# Mutating a minibinder against a putative HTH-type transcriptional regulator

The target was a bacterial putative HTH-type transcriptional regulator.

Target sequence: MDVTGDDLLKMLTALSNPHRLRIVGVLSAERDYVSRLAVRLGMSRPLLHMHLARLEAAGLIEGSLELSADGKAMKFFEVTPFALQLTPQTVAEAVKTLTDAATEK

Starting binder: SARLFRREARRFIRRAERLARAGDREAIRELVRTEGSRVARLYRRLYARAVAAVESEEQVESTLRRYMSREVVRLIDRAADGFEDAGIPPPF

Co-folded model of the target and the binder:
Amino acid sequence: MDVTGDDLLKMLTALSNPHRLRIVGVLSAERDYVSRLAVRLGMSRPLLHMHLARLEAAGLIEGSLELSADGKAMKFFEVTPFALQLTPQTVAEAVKTLTDAATEK
Amino acid sequence: SARLFRREARRFIRRAERLARAGDREAIRELVRTEGSRVARLYRRLYARAVAAVESEEQVESTLRRYMSREVVRLIDRAADGFEDAGIPPPF
């Protein structure tokens, strides 16, 4: 329910990019595999992978490997069930659990 | 090393596409394990250099373009098809 200050900072940092917001938006409607996601978003694979890695490291998406009916390997991503309520009060509560390591960045 | 990546990727793609047309799935799998692995290692080096060079979120795309030309990107897409055809997840 309540997010730690370090987790809040990590999630906000990962979402602080328009490409990553669009990725999350597309994946929230349905899970998708890398090749189609790259086409839909107009991104090269290296660029998409860099953004996906940042979202995954923050716990906002998860990857999985699947085989299509014809045996092709497809790397799927889907959003995790994350939820943030951002108010002055929830931020003040999260600050109580910020560590010195998080504030040095 | 971008030059080496392009050479090895082109060779891998030609061979993978030929084997795919012949329907020889086991040969594609072996090609991926050998030549595909070499291509993946070269890609990983280019990608790691690009990632390390990123200085700001506004410069992510421009930084990647410095390390990975449009031709490199096209070769990545075609090489990924070879891995997928073999039932092996592409590293790119």
């Amino acid at each position: 329910m309540d997010v730690t200050g370090d987790d809040l900072l990590k999630m906000l940092t990962a979402l602080s990019n328009p490409h990553r917001l669009r990725i999350v938006g597309v994946l929230s409607a349905e899970r998708d595999y890398v090749s189609r996601l790259a086409v839909r978003l107009g991104m090269s694979r290296p660029l998409l992978h860099m953004h996906l890695a940042r979202l995954e490291a923050a716990g906002l998406i998860e990857g999985s490997l699947e085989l299509s009916a014809d045996g092709k390997a497809m790397k799927f991503f889907e959003v995790t069930p994350f939820a943030l309520q951002l108010t002055p009060q929830t931020v003040a509560e999260a600050v109580k659990t910020l560590t010195d390591a998080a504030t040095e960045k | 090393s971008a030059r080496l990546f392009r050479r090895e990727a082109r060779r891998f793609i030609r061979r993978a596409e030929r084997l795919a047309r012949a329907g020889d799935r086991e040969a594609i799998r072996e090609l991926v394990r050998t030549e595909g692995s070499r291509v993946a290692r070269l890609y990983r080096r280019l990608y790691a250099r690009a990632v390390a060079a990123v200085e700001s979120e506004e410069q992510v795309e421009s930084t990647l373009r410095r390390y990975m030309s449009r031709e490199v990107v096209r070769l990545i897409d075609r090489a990924a098809d070879g891995f997928e055809d073999a039932g092996i997840p592409p590293p790119f």

Every structure and outcome here came from a computational prediction of the interface, and none was measured in a lab.

## Round 1: Val73Gly

Val73Gly, in the binder's fourth helix, was predicted to impair binding. Valine had rested against the target's Ser44, whereas glycine kept no lasting contact. Removing the side chain may have cost some packing, and glycine's flexibility may also have loosened the helix. The starting design remained the incumbent.

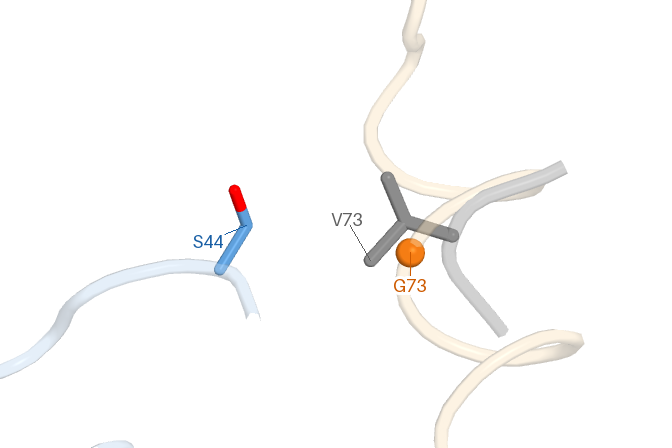
Val73Gly beside target Ser44, with the old side chain in gray, the new residue in orange and the target's residues in blue. Dashes in these pictures mark polar contacts in a single prediction; the discussion ignores those that don't recur across predictions.

## Round 2: Ile88Pro

With Ile88Pro, in the binder's C-terminal loop, predicted affinity fell sharply. Isoleucine had only grazed the target's Ala73, yet the variant could not be placed reliably on the target. So light a contact hardly explains the loss; proline may instead have restricted the loop's shape.

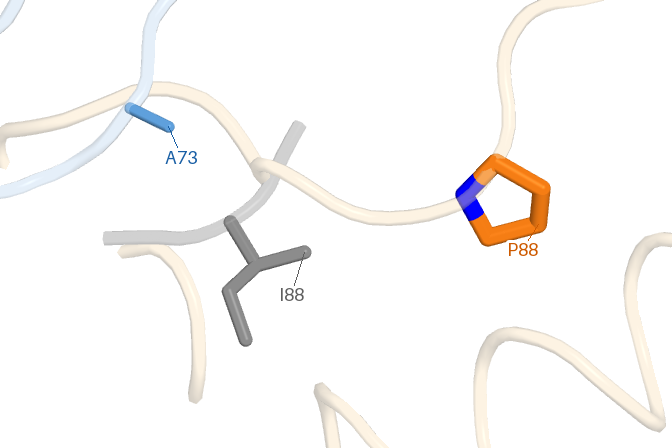
Ile88Pro near target Ala73, overlaid on the incumbent's pose.

## Round 3: Ile88Arg/Phe92Glu

The double loop mutation Ile88Arg/Phe92Glu was predicted to impair binding severely. In the incumbent, Ile88 brushed target Ala73 and the backbone of Phe92 hydrogen-bonded to target Arg45. The variant had no dependable binding mode. Swapping hydrophobic side chains for charged ones may have unsettled the loop, but neither mutation can be blamed individually.

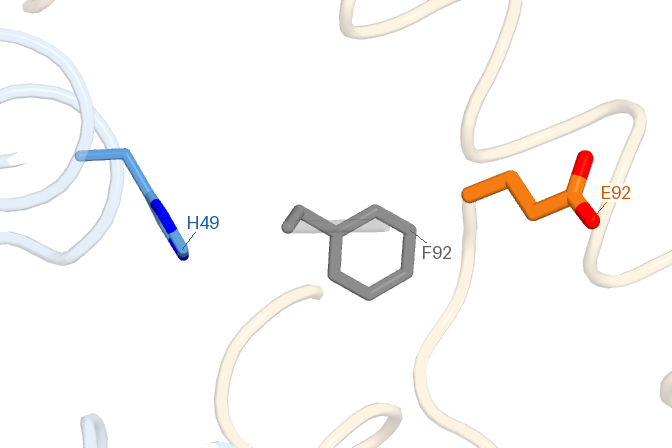
Phe92Glu near target His49, overlaid on the incumbent's pose.

## Round 4: Tyr47Pro

Predicted affinity fell with Tyr47Pro, in the binder's second helix. Tyrosine had lain against target Met50 and hydrogen-bonded to its backbone, while the proline variant's placement was uncertain. Proline removes the aromatic ring and lacks the backbone NH that a helix uses, so either change could have mattered.

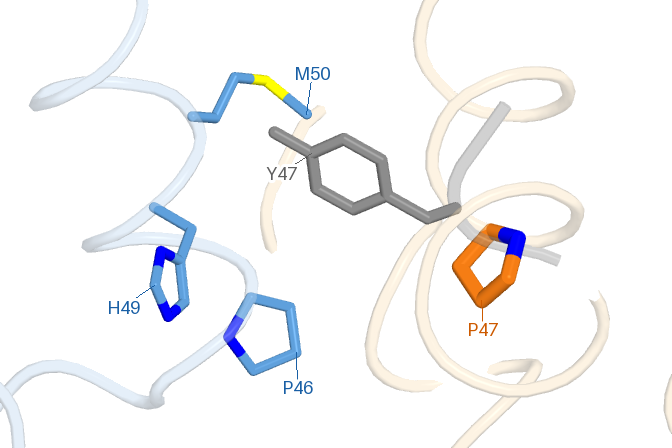
Tyr47Pro overlaid on the incumbent's pose, with target Pro46, His49 and Met50.

## Round 5: Pro89Arg

Pro89Arg, in the binder's terminal loop, lowered predicted affinity. Arginine preserved proline's contact with target Leu65 but brought a positive charge close to target Lys75. Repulsion between the like charges is a plausible cause, perhaps compounded by a less rigid loop.

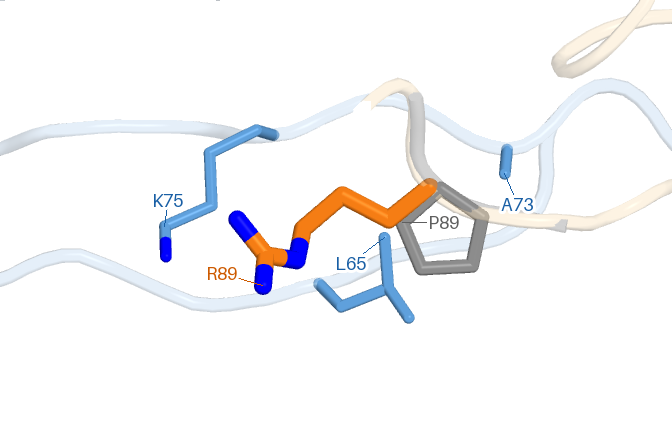
Pro89Arg with target Leu65, Ala73 and Lys75.

## Round 6: Asp85Pro

In the binder's fourth helix, Asp85Pro was predicted to impair binding. Aspartate's salt bridge to target Lys72 disappeared, and proline made no stable contact in its place. Binder Arg25 also lost its hydrogen bond to the backbone of target Gly71. This round alone could not separate those losses from possible distortion of the helix.

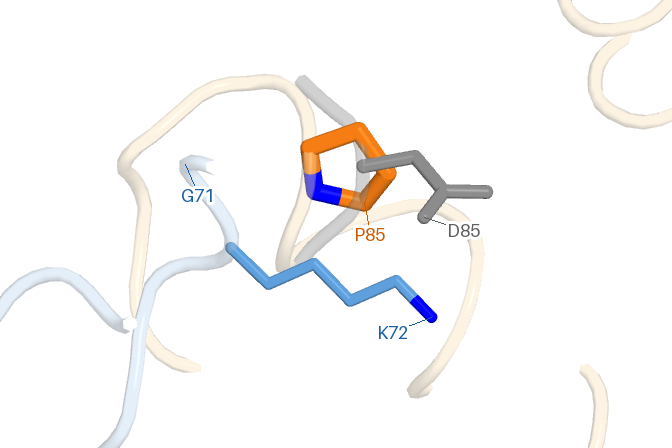
Asp85Pro with target Gly71 and Lys72.

## Round 7: Glu84Trp

Glu84Trp, in the same helix, caused a large fall in predicted affinity. Glutamate had formed a salt bridge with target Arg45, and its backbone had hydrogen-bonded to that of target Ala73. With tryptophan, no convincing complex emerged. A bulky neutral ring cannot supply that charge pairing and may have disturbed the backbone bond too.

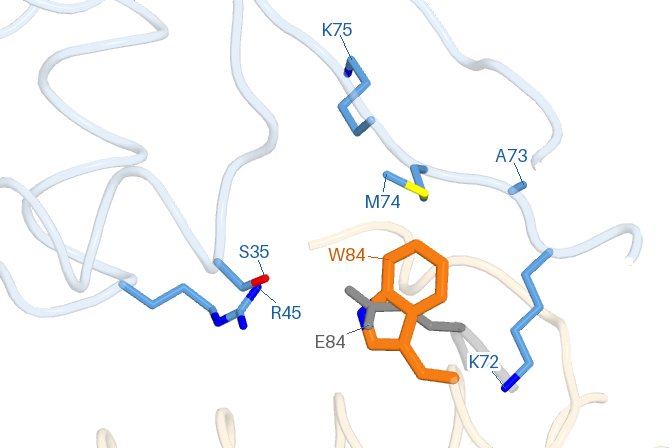
Glu84Trp among target residues including Ser35, Arg45, Lys72 and Ala73.

## Round 8: Asp85Ala

Asp85Ala left predicted affinity essentially unchanged, and the incumbent stayed. Alanine gave up the salt bridge to target Lys72 without finding another partner, so that bridge appeared dispensable. Because alanine suits a helix, the earlier proline penalty at this position more likely came from backbone disruption.

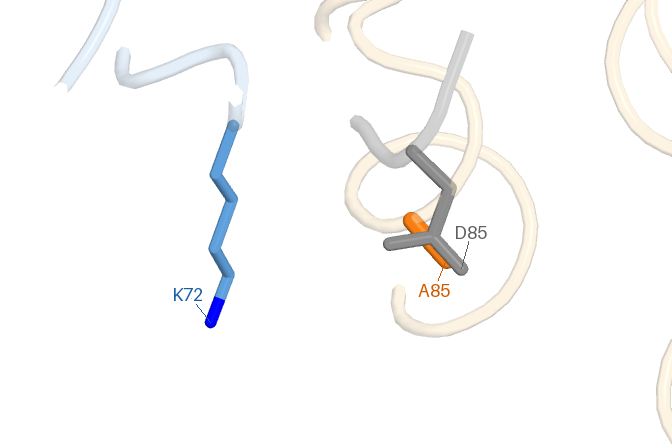
Asp85Ala beside target Lys72.

## Round 9: Glu84Phe

Glu84Phe was predicted to impair binding. The glutamate that paired with target Arg45 again gave way to an aromatic ring, and again the binder's position became uncertain. The penalty was smaller than with tryptophan, but both results suggested that this site preferred an acidic side chain to hydrophobic bulk.

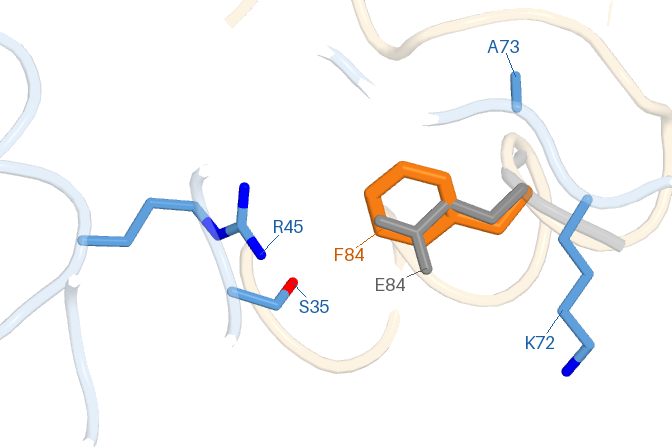
Glu84Phe with target Ser35, Arg45, Lys72 and Ala73.

## Round 10: Arg25Lys

Predicted affinity held about level with Arg25Lys, in the binder's second helix, and the mutation was not kept. Arginine had touched target Gly71 and hydrogen-bonded to its backbone. Lysine retained the positive charge but no persistent contact, which suggested that those interactions contributed little.

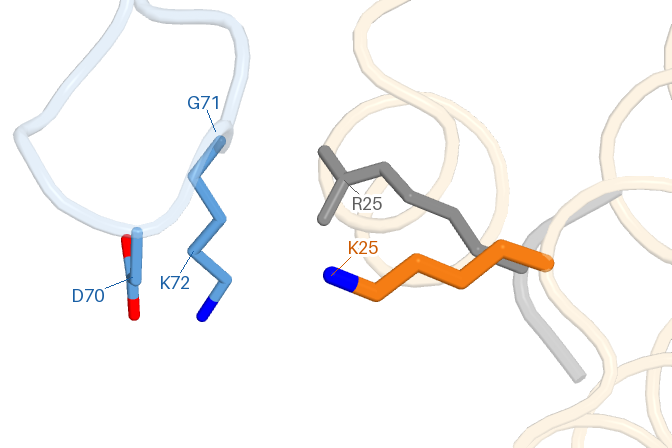
Arg25Lys with target Asp70, Gly71 and Lys72.

## Round 11: Glu57Phe

Glu57Phe, in the binder's third helix, reduced predicted affinity. Glutamate had formed salt bridges with target Arg20 and Arg54, whereas the variant settled into no trustworthy arrangement. Phenylalanine probably left this positively charged patch without a suitable partner.

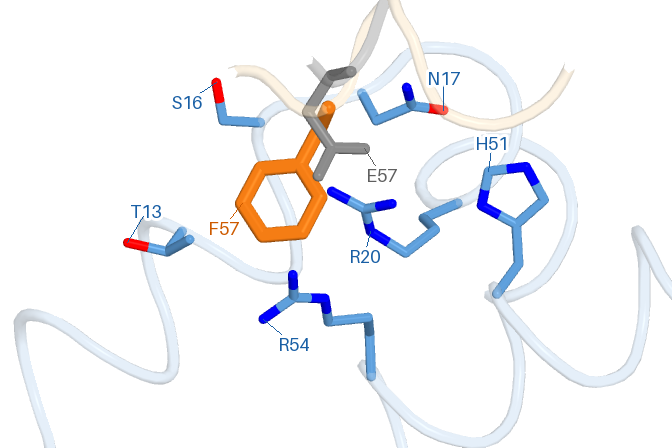
Glu57Phe among target residues including Asn17, Arg20, His51 and Arg54.

## Round 12: Leu64Arg

Predicted affinity dropped steeply with Leu64Arg, also in the third helix. Leucine had nestled against target Pro46, Leu47 and Met50, and the arginine variant could not be positioned with confidence. Pressing a long, charged side chain into this nonpolar patch would probably strip away its water with little compensation.

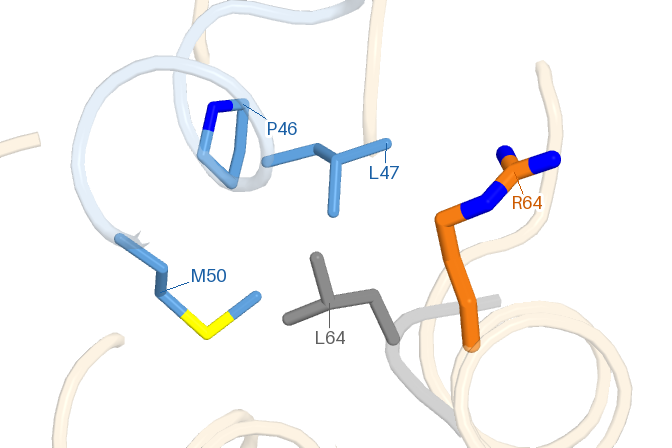
Leu64Arg with target Pro46, Leu47 and Met50.

## Round 13: Met68Phe

Met68Phe, in the loop between the binder's third and fourth helices, was predicted to improve binding, and this variant became the incumbent. Both residues leaned on target Pro46, so no new partner explains the gain. Aromatic rings often stack well against proline, and the stiffer phenylalanine may have offered a better fit than flexible methionine.

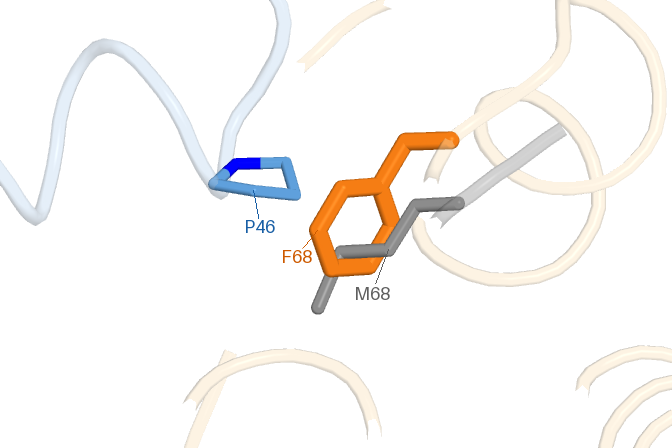
Met68Phe beside target Pro46.

## Round 14: Ile88Tyr

Adding Ile88Tyr made no appreciable difference to predicted affinity, so it was not carried forward. Like isoleucine, tyrosine only skimmed target Ala73. Elsewhere, binder Val54 gained contact with target Met50, without evident benefit. Position 88 thus appeared to tolerate another large, uncharged side chain.

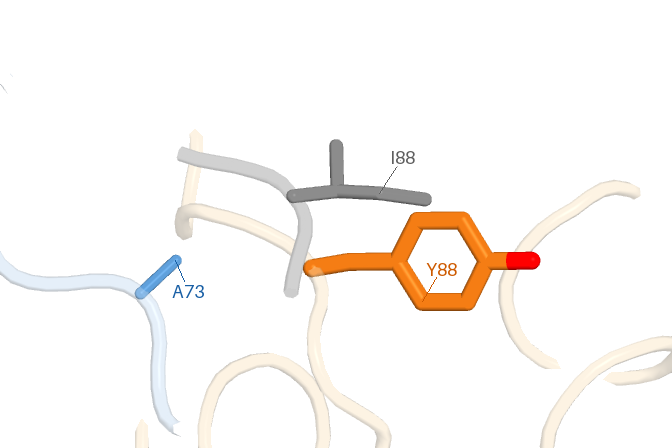
Ile88Tyr beside target Ala73.

## Round 15: Tyr47Phe

Predicted affinity rose with Tyr47Phe, which joined Met68Phe in the incumbent. Tyrosine had contacted target Pro46 and Met50 and hydrogen-bonded to the Met50 backbone. Phenylalanine lost that bond and sat against target His49 and Met50, while binder Tyr43 gained both packing and a hydrogen bond with His49. Removing the hydroxyl may have let the neighboring rings settle around the histidine.

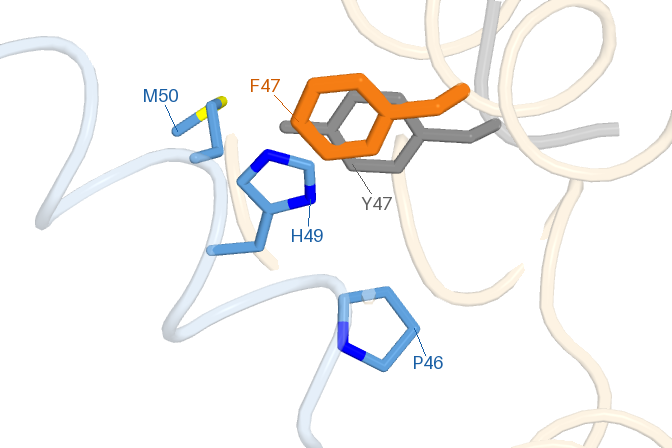
Tyr47Phe with target Pro46, His49 and Met50.

## Round 16: Val54Ile/Val73Asn

Together, Val54Ile/Val73Asn were predicted to improve binding, and both were kept. In the loop after the binder's second helix, Ile54 made only glancing contact with target Met50 and Arg54, as valine had. In the fourth helix, Asn73 lightly touched target Ser44 and Pro46, replacing valine's firmer contact with Ser44. Binder Leu64 meanwhile gained packing against target Pro46 and lost it against Met50.

These shifts do not clearly explain the gain, and neither mutation was tested alone. The result did suggest that close packing on target Ser44 was not essential.

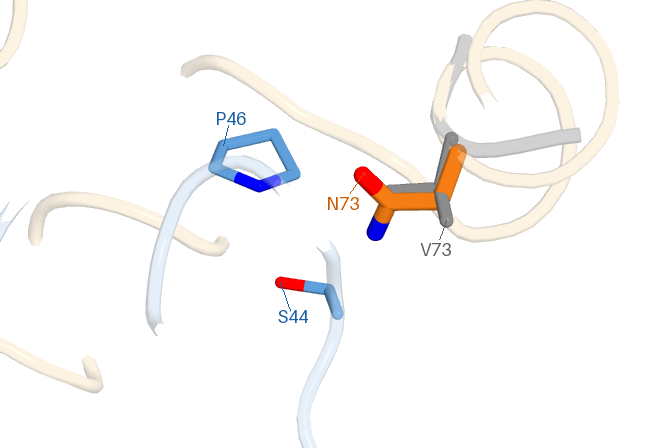
Val73Asn with target Ser44 and Pro46.

## Round 17: Glu61Trp

Glu61Trp, in the binder's third helix, was predicted to impair binding greatly and was discarded. Glutamate had lain against target Leu47 without forming a salt bridge to the target, and the tryptophan variant had no well-defined docking position. Although leucine is a hydrophobic neighbor, the broad indole ring may have been too large for the available space.

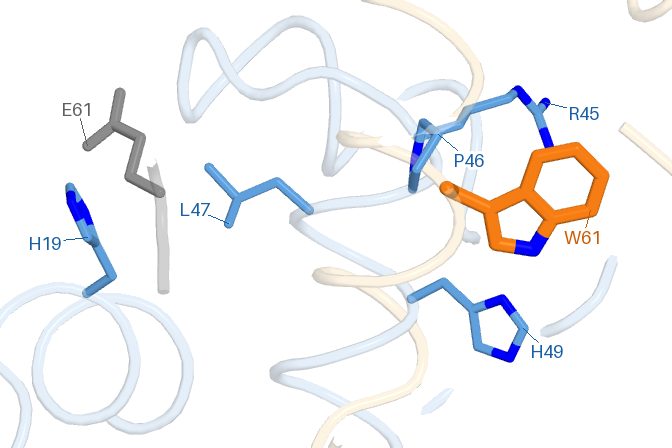
Glu61Trp overlaid on the incumbent's pose, with target His19, Arg45, Pro46, Leu47 and His49.

## The resulting design: Tyr47Phe/Val54Ile/Met68Phe/Val73Asn

The best design overall came from round 16. Its predicted binding was far better than that of the starting binder, and its interface was modelled with confidence.

Final binder: SARLFRREARRFIRRAERLARAGDREAIRELVRTEGSRVARLYRRLFARAVAAIESEEQVESTLRRYFSREVNRLIDRAADGFEDAGIPPPF

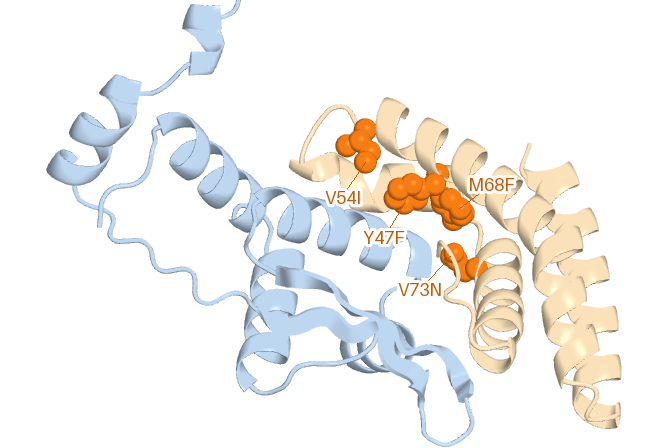
The whole final complex, with the target in pale blue, the binder in pale orange and the side chains that differ from the start as orange spheres.

## What this target wants from a binder

The predictions favored nonpolar side chains over the target's Pro46, Leu47, His49 and Met50. On the binder, that meant phenylalanine at 47 and 68 and leucine at 64, with Val60 and Tyr43 making further contacts, although those two were never varied. Ile54 and Asn73 were favored as a pair.

They also favored acidic residues facing the target's arginines: binder Glu57 at Arg20 and Arg54, and binder Glu84 at Arg45, alongside the untested Asp77. The contacts made by binder Arg25 and Asp85 appeared to matter much less.

The changes they disfavored on the binder were aromatic replacements for Glu57, Glu61 or Glu84, arginine at 64 or 89, and the charged pair at 88 and 92. Proline at 47, 85 or 88 and glycine at 73 also lowered predicted affinity, which suggested that a binder needs to preserve the backbone shape that holds its contacts in place.